Side-chain fit between a nanobody and a multidrug transporter

A site made of helices and loops poses a double chemical problem: a binder must fit around protruding side chains while also satisfying exposed backbone groups that would otherwise bond to water. Here the site belonged to a multidrug transporter from Eubacteriales, and the sequence may represent just one domain of it. All structures and binding effects were predictions from modelled interfaces, not measurements.

Target sequence: MNGQRFTKKDWTLFRNKISGWQEAYMDGLNKEYIELLSEDGNPSDKFWRLEKRIKEDRKKTGVQIRMSRSNLIYNIISLVNEGAIRFDDLEEFSDELKETVSAFVKK

Starting nanobody: QVQLVESGGGLVQAGGSLRLSCAASGFIIGDYATGWYRQAPGKQRELVAAIWPDGSTTYADFVKGRFTISRGNAKNTVYLQMNSLSVEDTAVYYCATLIVSEETESYRIYWGQGTQVTVSS

The two are predicted to dock like this:
């Protein structure tokens, strides 16, 4: 069975957009951390909850990524499912890529 | 060469459980993302759950904790444990794997033929 090839255009688009997407996502995470620290409660509990959140969040594609062409489709799926980007942010990408991503994102 | 075969469907009473299996041949299933999908008559196919190579999982909102996706790498199989079934869960269930190749710089979704799940009240 024939595979669908990603295009040089899709790869170039991703490389150009990914840093901006990650900055915006981490800006949102930082706001959540501020909100967590502002809650009522023991300072030590908030400190360790924050440490746990950062430890978990650093594993997300919106925070850390392995750049490779073979991981392009998985990286985009992860970014959508993590809420780092919306499906509409893929408007400029090929139709084949968007169809594949749509199959693997929750609705 | 690449093949996915679903099994474990059947007739079950509401409130009951079923375990679906997606057996892979021609590739190592743990290397790729695999999802379970369902399609009821007259409706669009929809994602139920997915599992990634790192073991992370995603569930559709309608699952509400009732289903669990898992992977048995020794058996090259992905599972869907379905509990607390209701009539609304009646559908053909498909598995699909998104295979990515560095060598050919390509990706493709491979689909199984499906297994019928029927929930009676």
């Amino acid at each position: 069975m024939n595979g669908q090839r990603f295009t040089k255009k899709d790869w170039t688009l991703f490389r150009n957009k990914i840093s901006g997407w990650q900055e915006a996502y981490m800006d949102g995470l930082n706001k959540e951390y501020i909100e967590l620290l502002s809650e009522d409660g023991n300072p030590s509990d908030k400190f360790w909850r924050l440490e746990k959140r950062i430890k978990e969040d650093r594993k997300k594609t919106g925070v850390q990524i392995r750049m490779s062409r073979s991981n392009l489709i998985y990286n985009i799926i992860s970014l959508v499912n993590e809420g780092a980007i919306r499906f509409d942010d893929l408007e400029e990408f090929s139709d084949e890529l968007k169809e594949t991503v749509s199959a693997f994102v929750k609705k | 060469q690449v093949q996915l075969v679903e099994s474990g469907g059947g007739l079950v009473q509401a409130g009951g459980s079923l375990r679906l299996s997606c057996a892979a041949s021609g590739f190592i299933i743990g290397d790729y993302a695999t999802g379970w999908y369902r399609q009821a008559p007259g409706k669009q196919r929809e994602l139920v759950a997915a599992i990634w190579p790192d073991g992370s999982t995603t569930y559709a909102d309608f699952v509400k904790g009732r289903f669990t996706i898992s992977r048995g790498n020794a058996k090259n199989t992905v599972y869907l444990q379905m509990n607390s079934l209701s009539v609304e869960d009646t559908a053909v269930y498909y598995c699909a794997t998104l295979i990515v190749s560095e060598e050919t710089e390509s990706y493709r979704i491979y689909w199984g033929q499906g297994t019928q799940v029927t929930v009676s009240s």

Numbering is sequential along each chain, not by an antibody scheme. Of the nanobody's binding loops, CDR1 met target Tyr74 and Phe104, CDR2 met target Ile77 and Lys106, and CDR3 lay along both the helices and the target's N-terminal segment. Each trial made two binder replacements in the incumbent, the best design so far.

Trial 1 made T34R and T58D, and the predicted effect was strongly negative. Binder Thr34 in CDR1 had grazed target Phe104, while Thr58 in CDR2 had rested against target Lys106. The variant could not be placed reliably, so its contacts offered no explanation, and the starting design stayed.

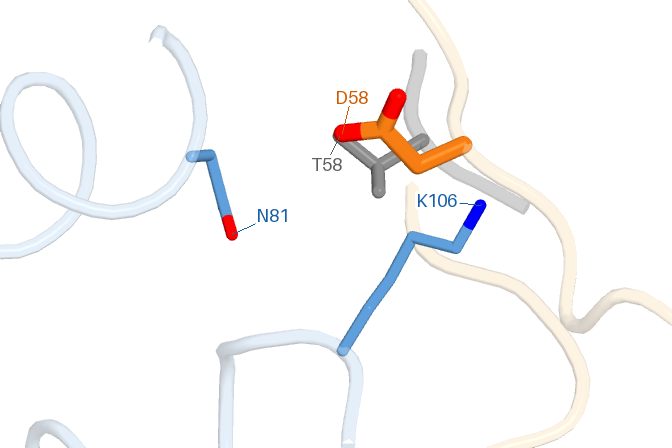
T58D near target Asn81 and Lys106, with the old side chain gray, the new one orange and target residues blue. Dashes in these pictures mark polar contacts in a single prediction; the discussion ignores those that don't recur across predictions.

Trial 2, A33L with S106T, was predicted to bind better and became the incumbent. In CDR1, Leu33 kept alanine's backbone hydrogen bond to target Tyr74 and its packing against target Tyr74 and Phe104, and also reached target Ile77. In CDR3, Thr106 added target Gln4 to serine's contacts with target Gly3 and Arg5. Both larger side chains plausibly filled spare room, though neither was tested alone.

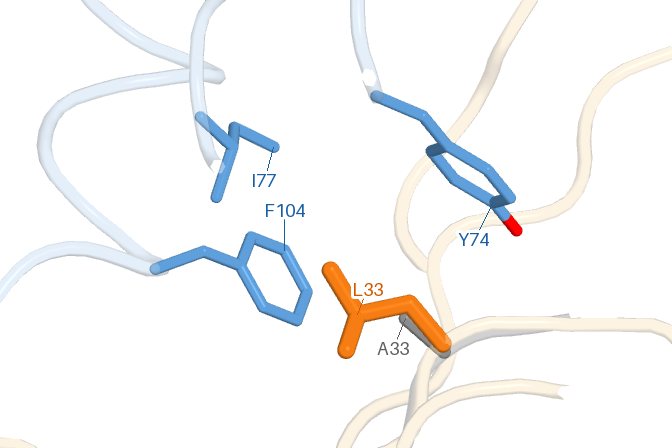
A33L beside target Tyr74, Ile77 and Phe104.

Trial 3 introduced L33I and I109V, leaving predicted affinity essentially unchanged. Binder Ile33 retained leucine's partners, while Val109 in CDR3 kept target Phe104 but lost target Thr100. New contacts elsewhere, including a hydrogen bond from binder Trp52 to target Ser78, may have compensated. Neither replacement was kept.

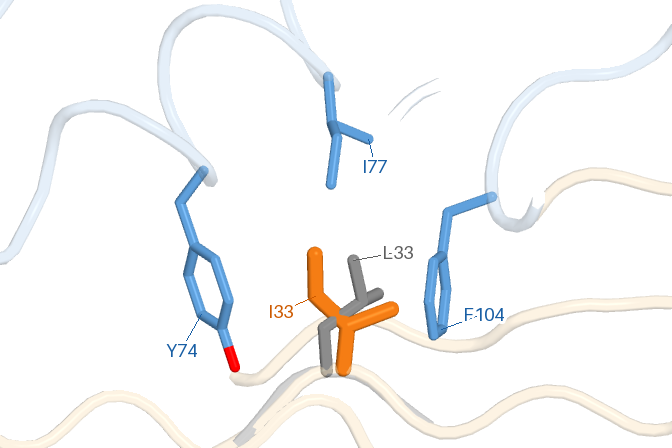
L33I beside target Tyr74, Ile77 and Phe104.

Trial 4, L98Y with I109T, was predicted to destabilize the complex greatly. Leu98 in CDR3 had nestled among target Ile73, Tyr74, Thr100 and Phe104, the latter two shared with binder Ile109. No dependable structure emerged, but extra bulk and hydroxyl groups may have suited this largely nonpolar patch poorly.

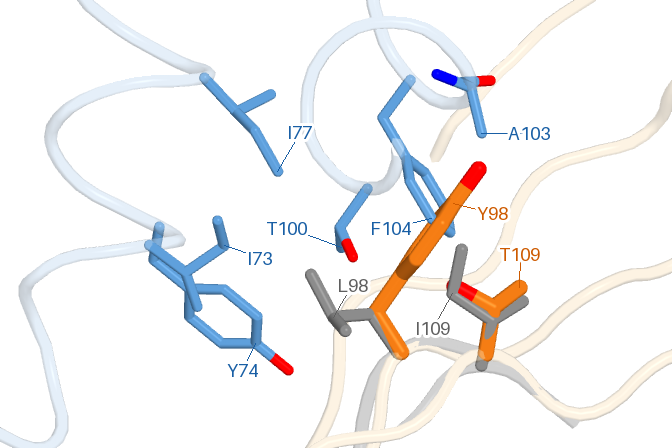
L98Y and I109T laid onto the earlier pose, near target Ile73, Tyr74, Thr100 and Phe104.

With W52V and E102H in trial 5, predicted affinity was lower. Trp52 in CDR2 had covered target Tyr74, Ile77 and Ser78, whereas valine made no lasting contact. His102 in CDR3 preserved glutamate's hydrogen bond to target Ser70, making the missing tryptophan ring the likelier cause.

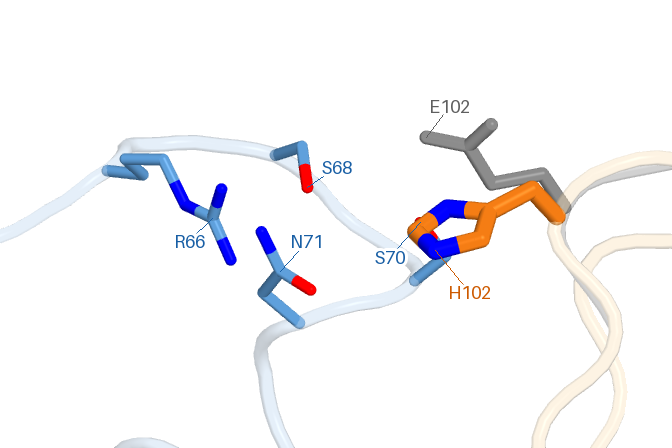
E102H near target Ser68, Ser70 and Asn71.

Trial 6 combined L33E and Y107F and was predicted to bind far worse, with no trustworthy arrangement of the partners. Glutamate brought charge where binder Leu33 had met hydrophobic side chains. Phenylalanine lacked the hydroxyl with which Tyr107 in CDR3 had bonded to the backbone of target Leu97. Either could have been costly.

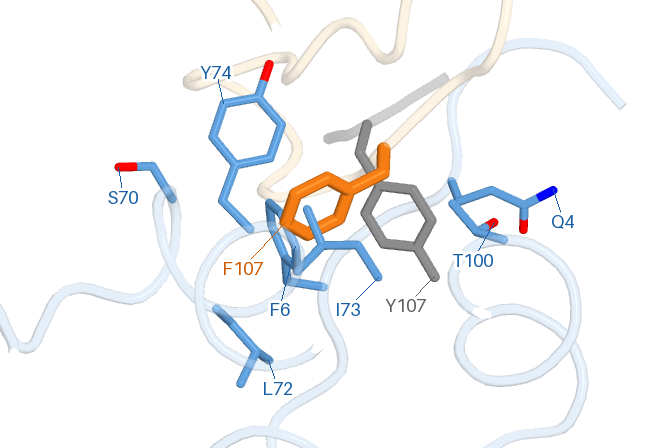
Y107F laid onto the earlier pose, near target Gln4, Phe6, Ile73 and Thr100.

For G35Y and L98F in trial 7, the predicted effect was strongly negative. Gly35 in CDR1 had only brushed target Phe104, which binder Leu98 also contacted. Two added rings may have crowded that spot, although the variant's placement was too uncertain to show it.

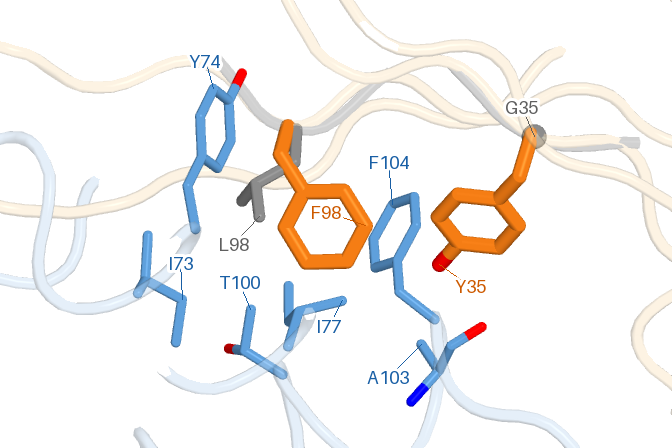
L98F and G35Y laid onto the earlier pose, near target Tyr74, Ile77 and Phe104.

Trial 8, W52F with R108K, was predicted to stabilize the complex, and both replacements were carried forward. Binder Phe52 kept target Ile77 and Ser78 but released Tyr74. Lys108 in CDR3 kept target Gly3 but lost arginine's hydrogen bond to target Asn2. These losses did not explain the gain, but the interface may have settled better, since binder Thr58 now met target Asn81 and binder Tyr107 met target Ile73.

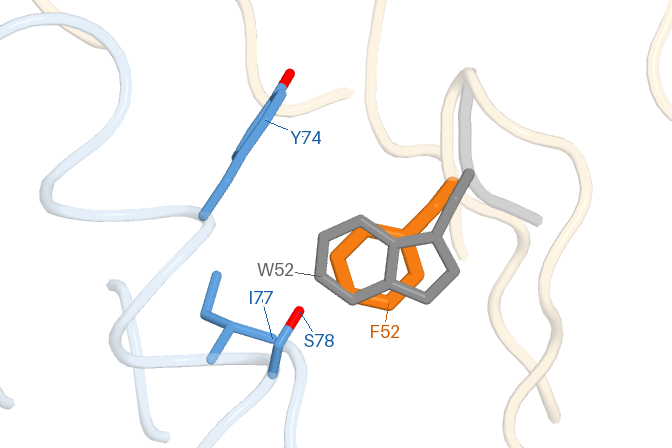
W52F beside target Tyr74, Ile77 and Ser78.

Trial 9 made F52L and L98V, and predicted affinity was much lower. Binder Leu52 only skimmed the helix that phenylalanine had covered. Binder Val98 held the backbone hydrogen bond to target Tyr74 but no longer reached target Ile73 or Thr100. Both smaller side chains probably left gaps.

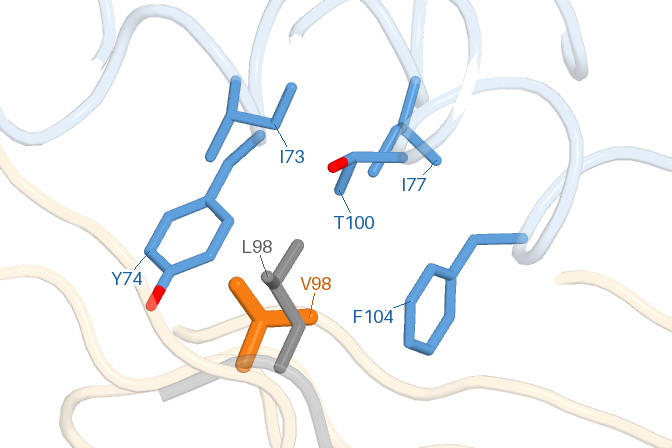
L98V among target Ile73, Tyr74, Thr100 and Phe104.

Trial 10, L98F with Y110N, was predicted to bind far worse. Tyr110 in CDR3 had lain against target Met1, and the new contacts could not be assigned reliably. A second large loss involving binder Phe98 suggested, without isolating it, that a ring fitted leucine's space badly.

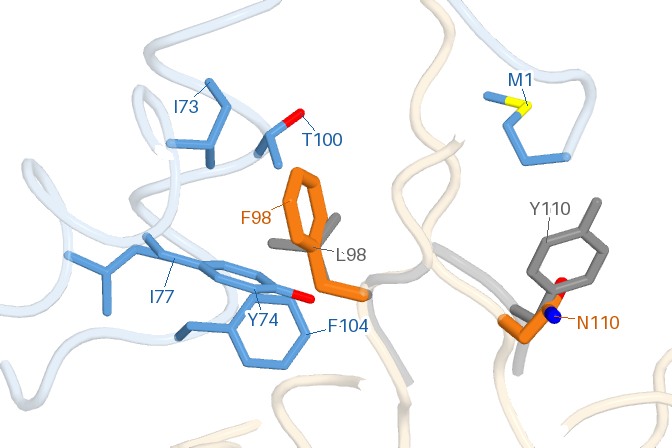
L98F and Y110N with target Met1, Ile73, Tyr74 and Phe104.

In trial 11, E105V and I109L had a negative predicted effect. Val105 in CDR3 retained glutamate's backbone hydrogen bond with target Phe6 and added packing against target Phe6 and Arg69. However, binder Leu109 lost target Thr100, and binder Tyr107 lost target Ile73. Such losses apparently outweighed the added surface.

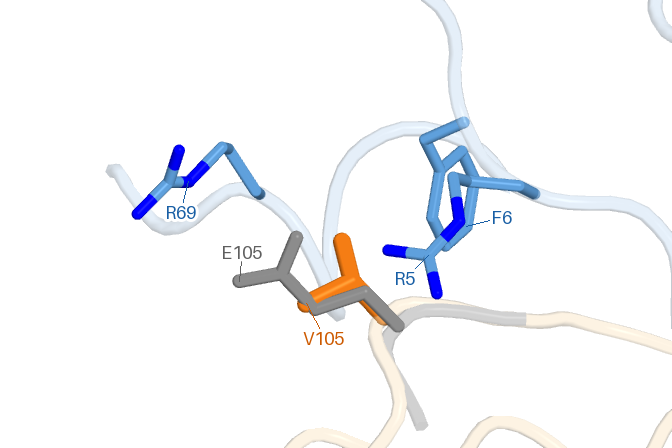
E105V near target Arg5, Phe6 and Arg69.

Trial 12 paired Y32R with Y107S and was predicted to destabilize the complex severely. Position 32 in CDR1 remained marginal to target Tyr74. Binder Ser107 still hydrogen-bonded to target Gln4, but gave up tyrosine's packing against target Gln4, Phe6, Ile73 and Thr100 and its bond to target Leu97. The ring had probably served as an anchor between the N-terminal segment and the helices.

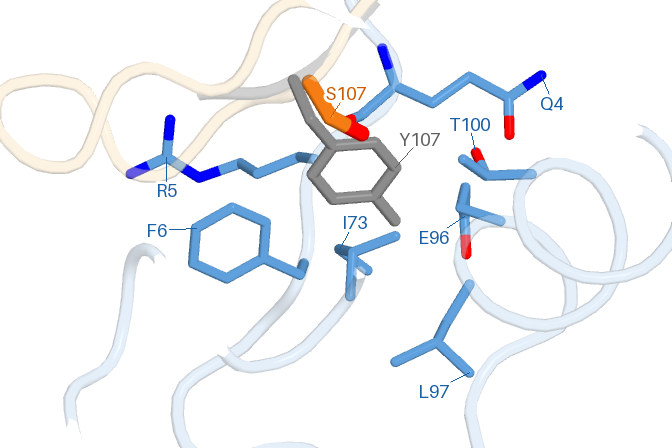
Y107S among target Gln4, Phe6, Ile73, Leu97 and Thr100.

Trial 13, F52Y with Y107H, was predicted to bind worse. Binder Tyr52 gained a hydrogen bond to target Asn81. Binder His107 preserved the ring packing and bonded to target Gln4 and Thr100, but not Leu97. Burying polar groups costs them their water, which may be why the new bonds brought no net benefit.

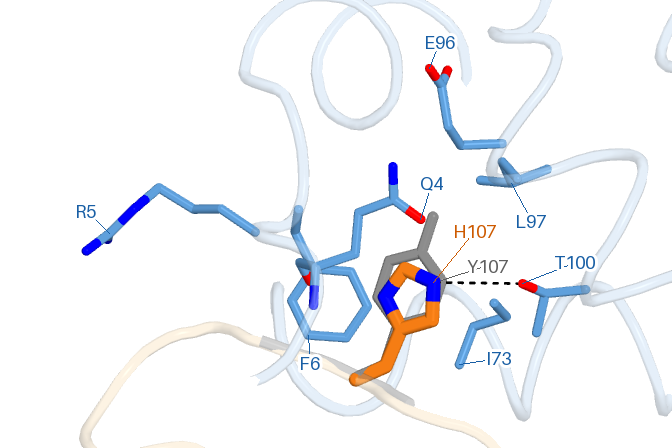
Y107H near target Gln4, Phe6, Leu97 and Thr100.

After V100F and K108S in trial 14, predicted affinity was far lower. Phe100 in CDR3 traded valine's contact with target Tyr74 for one with target Arg69, while binder Ser108 exchanged packing against target Gly3 for a hydrogen bond. Binder Leu33 and Glu105 lost their backbone bonds to target Tyr74 and Phe6, respectively, suggesting that the loops had been displaced.

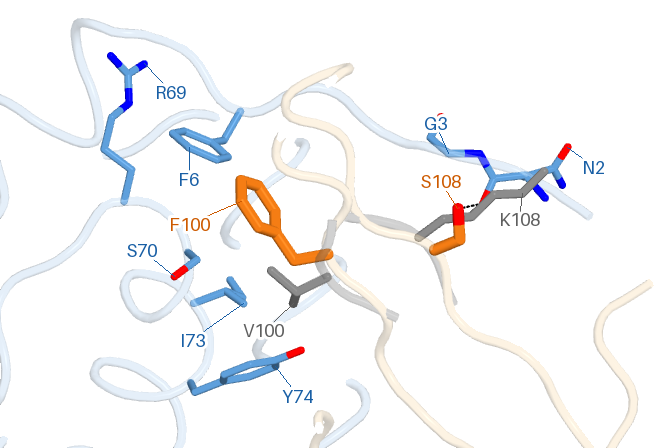
V100F and K108S with target Gly3, Phe6, Arg69 and Tyr74.

Trial 15 made Y59W and Y107V, with a strongly negative predicted effect. Either ring at position 59 in CDR2 scarcely reached target Lys106. Binder Val107 kept the backbone pairing with target Gln4 but packed only against target Phe6, pointing again to the loss of the anchoring tyrosine.

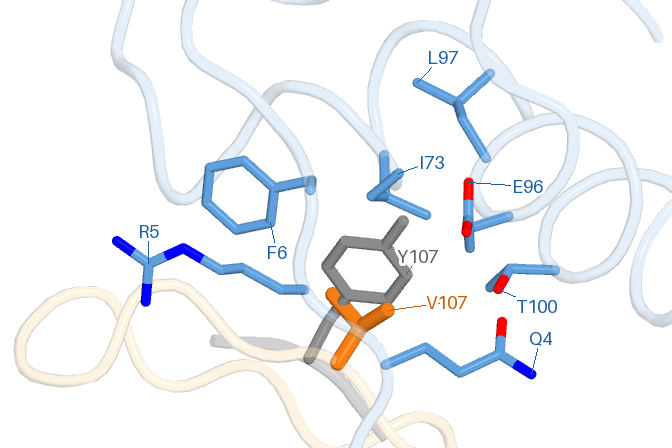
Y107V near target Gln4, Phe6, Ile73 and Thr100.

Trial 16, P53A with Y107N, was predicted to bind much worse. Ala53 in CDR2 lost proline's contact with target Tyr74, and binder Leu33 lost its backbone bond to the same residue. Binder Asn107, like valine, kept only target Gln4 and Phe6, so two regions probably weakened together.

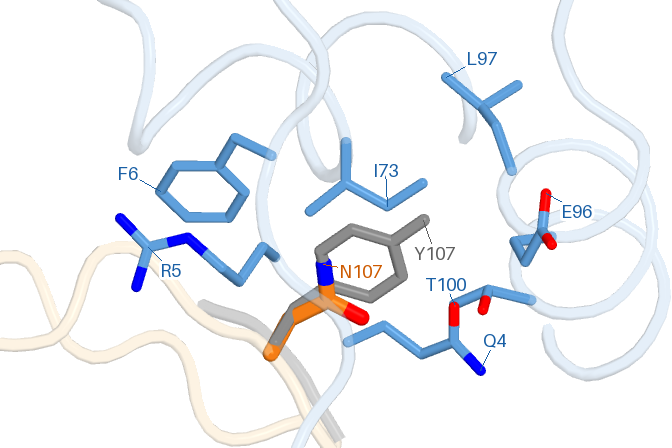
Y107N near target Gln4, Phe6, Leu97 and Thr100.

In trial 17, F52L and E105I were predicted to destabilize the complex. Binder Ile105 added packing against target Phe6 and Arg69, as valine had, but binder Leu52 lost target Ile77 and hardly met Ser78. The new nonpolar contact seemingly could not repay the loss of the ring.

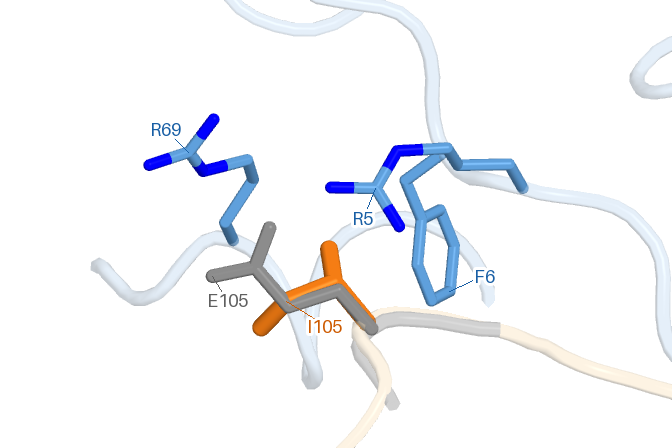
E105I near target Arg5, Phe6 and Arg69.

Trial 18 introduced T97S and L98I, and predicted affinity was much lower. Position 97 in CDR3 stayed at the fringe of target Phe104, while binder Ile98 kept leucine's partners except target Thr100. That modest change hardly accounted for so large a drop. Since leucine and isoleucine are isomers, the position of the branch may have mattered.

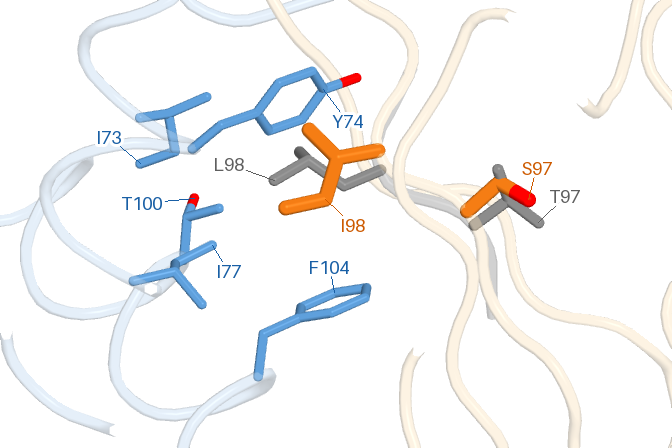
L98I and T97S with target Ile73, Tyr74, Thr100 and Phe104.

Trial 19 combined T58V and Y59I, and the predicted effect was positive, so both were kept. Binder Val58 retained threonine's contact with target Asn81 and added target Lys106, perhaps because a methyl suited lysine's hydrocarbon stem better than a hydroxyl did. Binder Ile59, like tyrosine, only grazed that lysine, and its share of the gain was unknown.

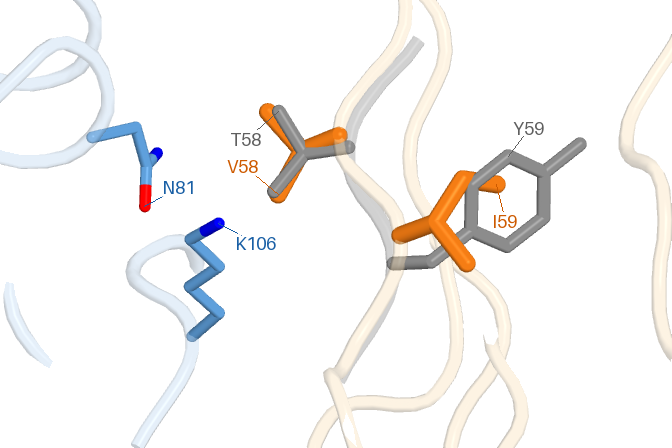
T58V and Y59I beside target Asn81 and Lys106.

The best design overall carried A33L, W52F, T58V, Y59I, S106T and R108K. Its interface was modelled with confidence, and it was predicted to bind far better than the start.

Final nanobody: QVQLVESGGGLVQAGGSLRLSCAASGFIIGDYLTGWYRQAPGKQRELVAAIFPDGSTVIADFVKGRFTISRGNAKNTVYLQMNSLSVEDTAVYYCATLIVSEETETYKIYWGQGTQVTVSS

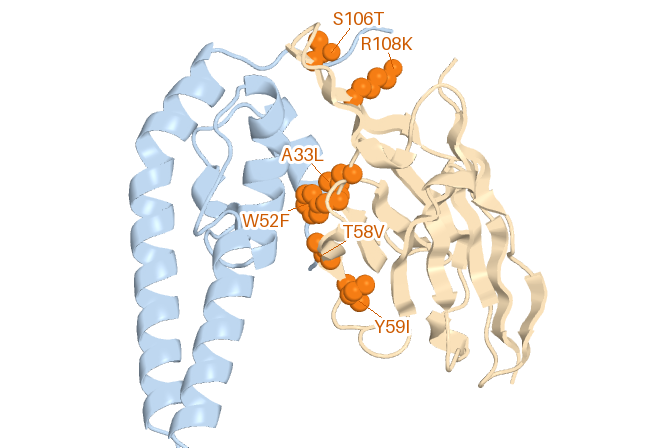
The final complex, with the target pale blue, the binder pale orange and side chains differing from the start as orange spheres.

Because replacements came in pairs, preferences at single positions remained inferences. The predictions most consistently favored binder Leu98, fitted among target Ile73, Tyr74, Thr100 and Phe104, and binder Tyr107, which combined ring packing with a bond to the target backbone. Around these anchors, they favored a binder with leucine or isoleucine at 33, phenylalanine at 52, valine at 58 and 100, and isoleucine or valine at 109, with the backbone hydrogen bonds intact. They disfavored enlarging, shortening or rebranching Leu98, removing the ring at 52 or 107, adding bulk at 100, and bringing charge against the target's hydrophobic helical face.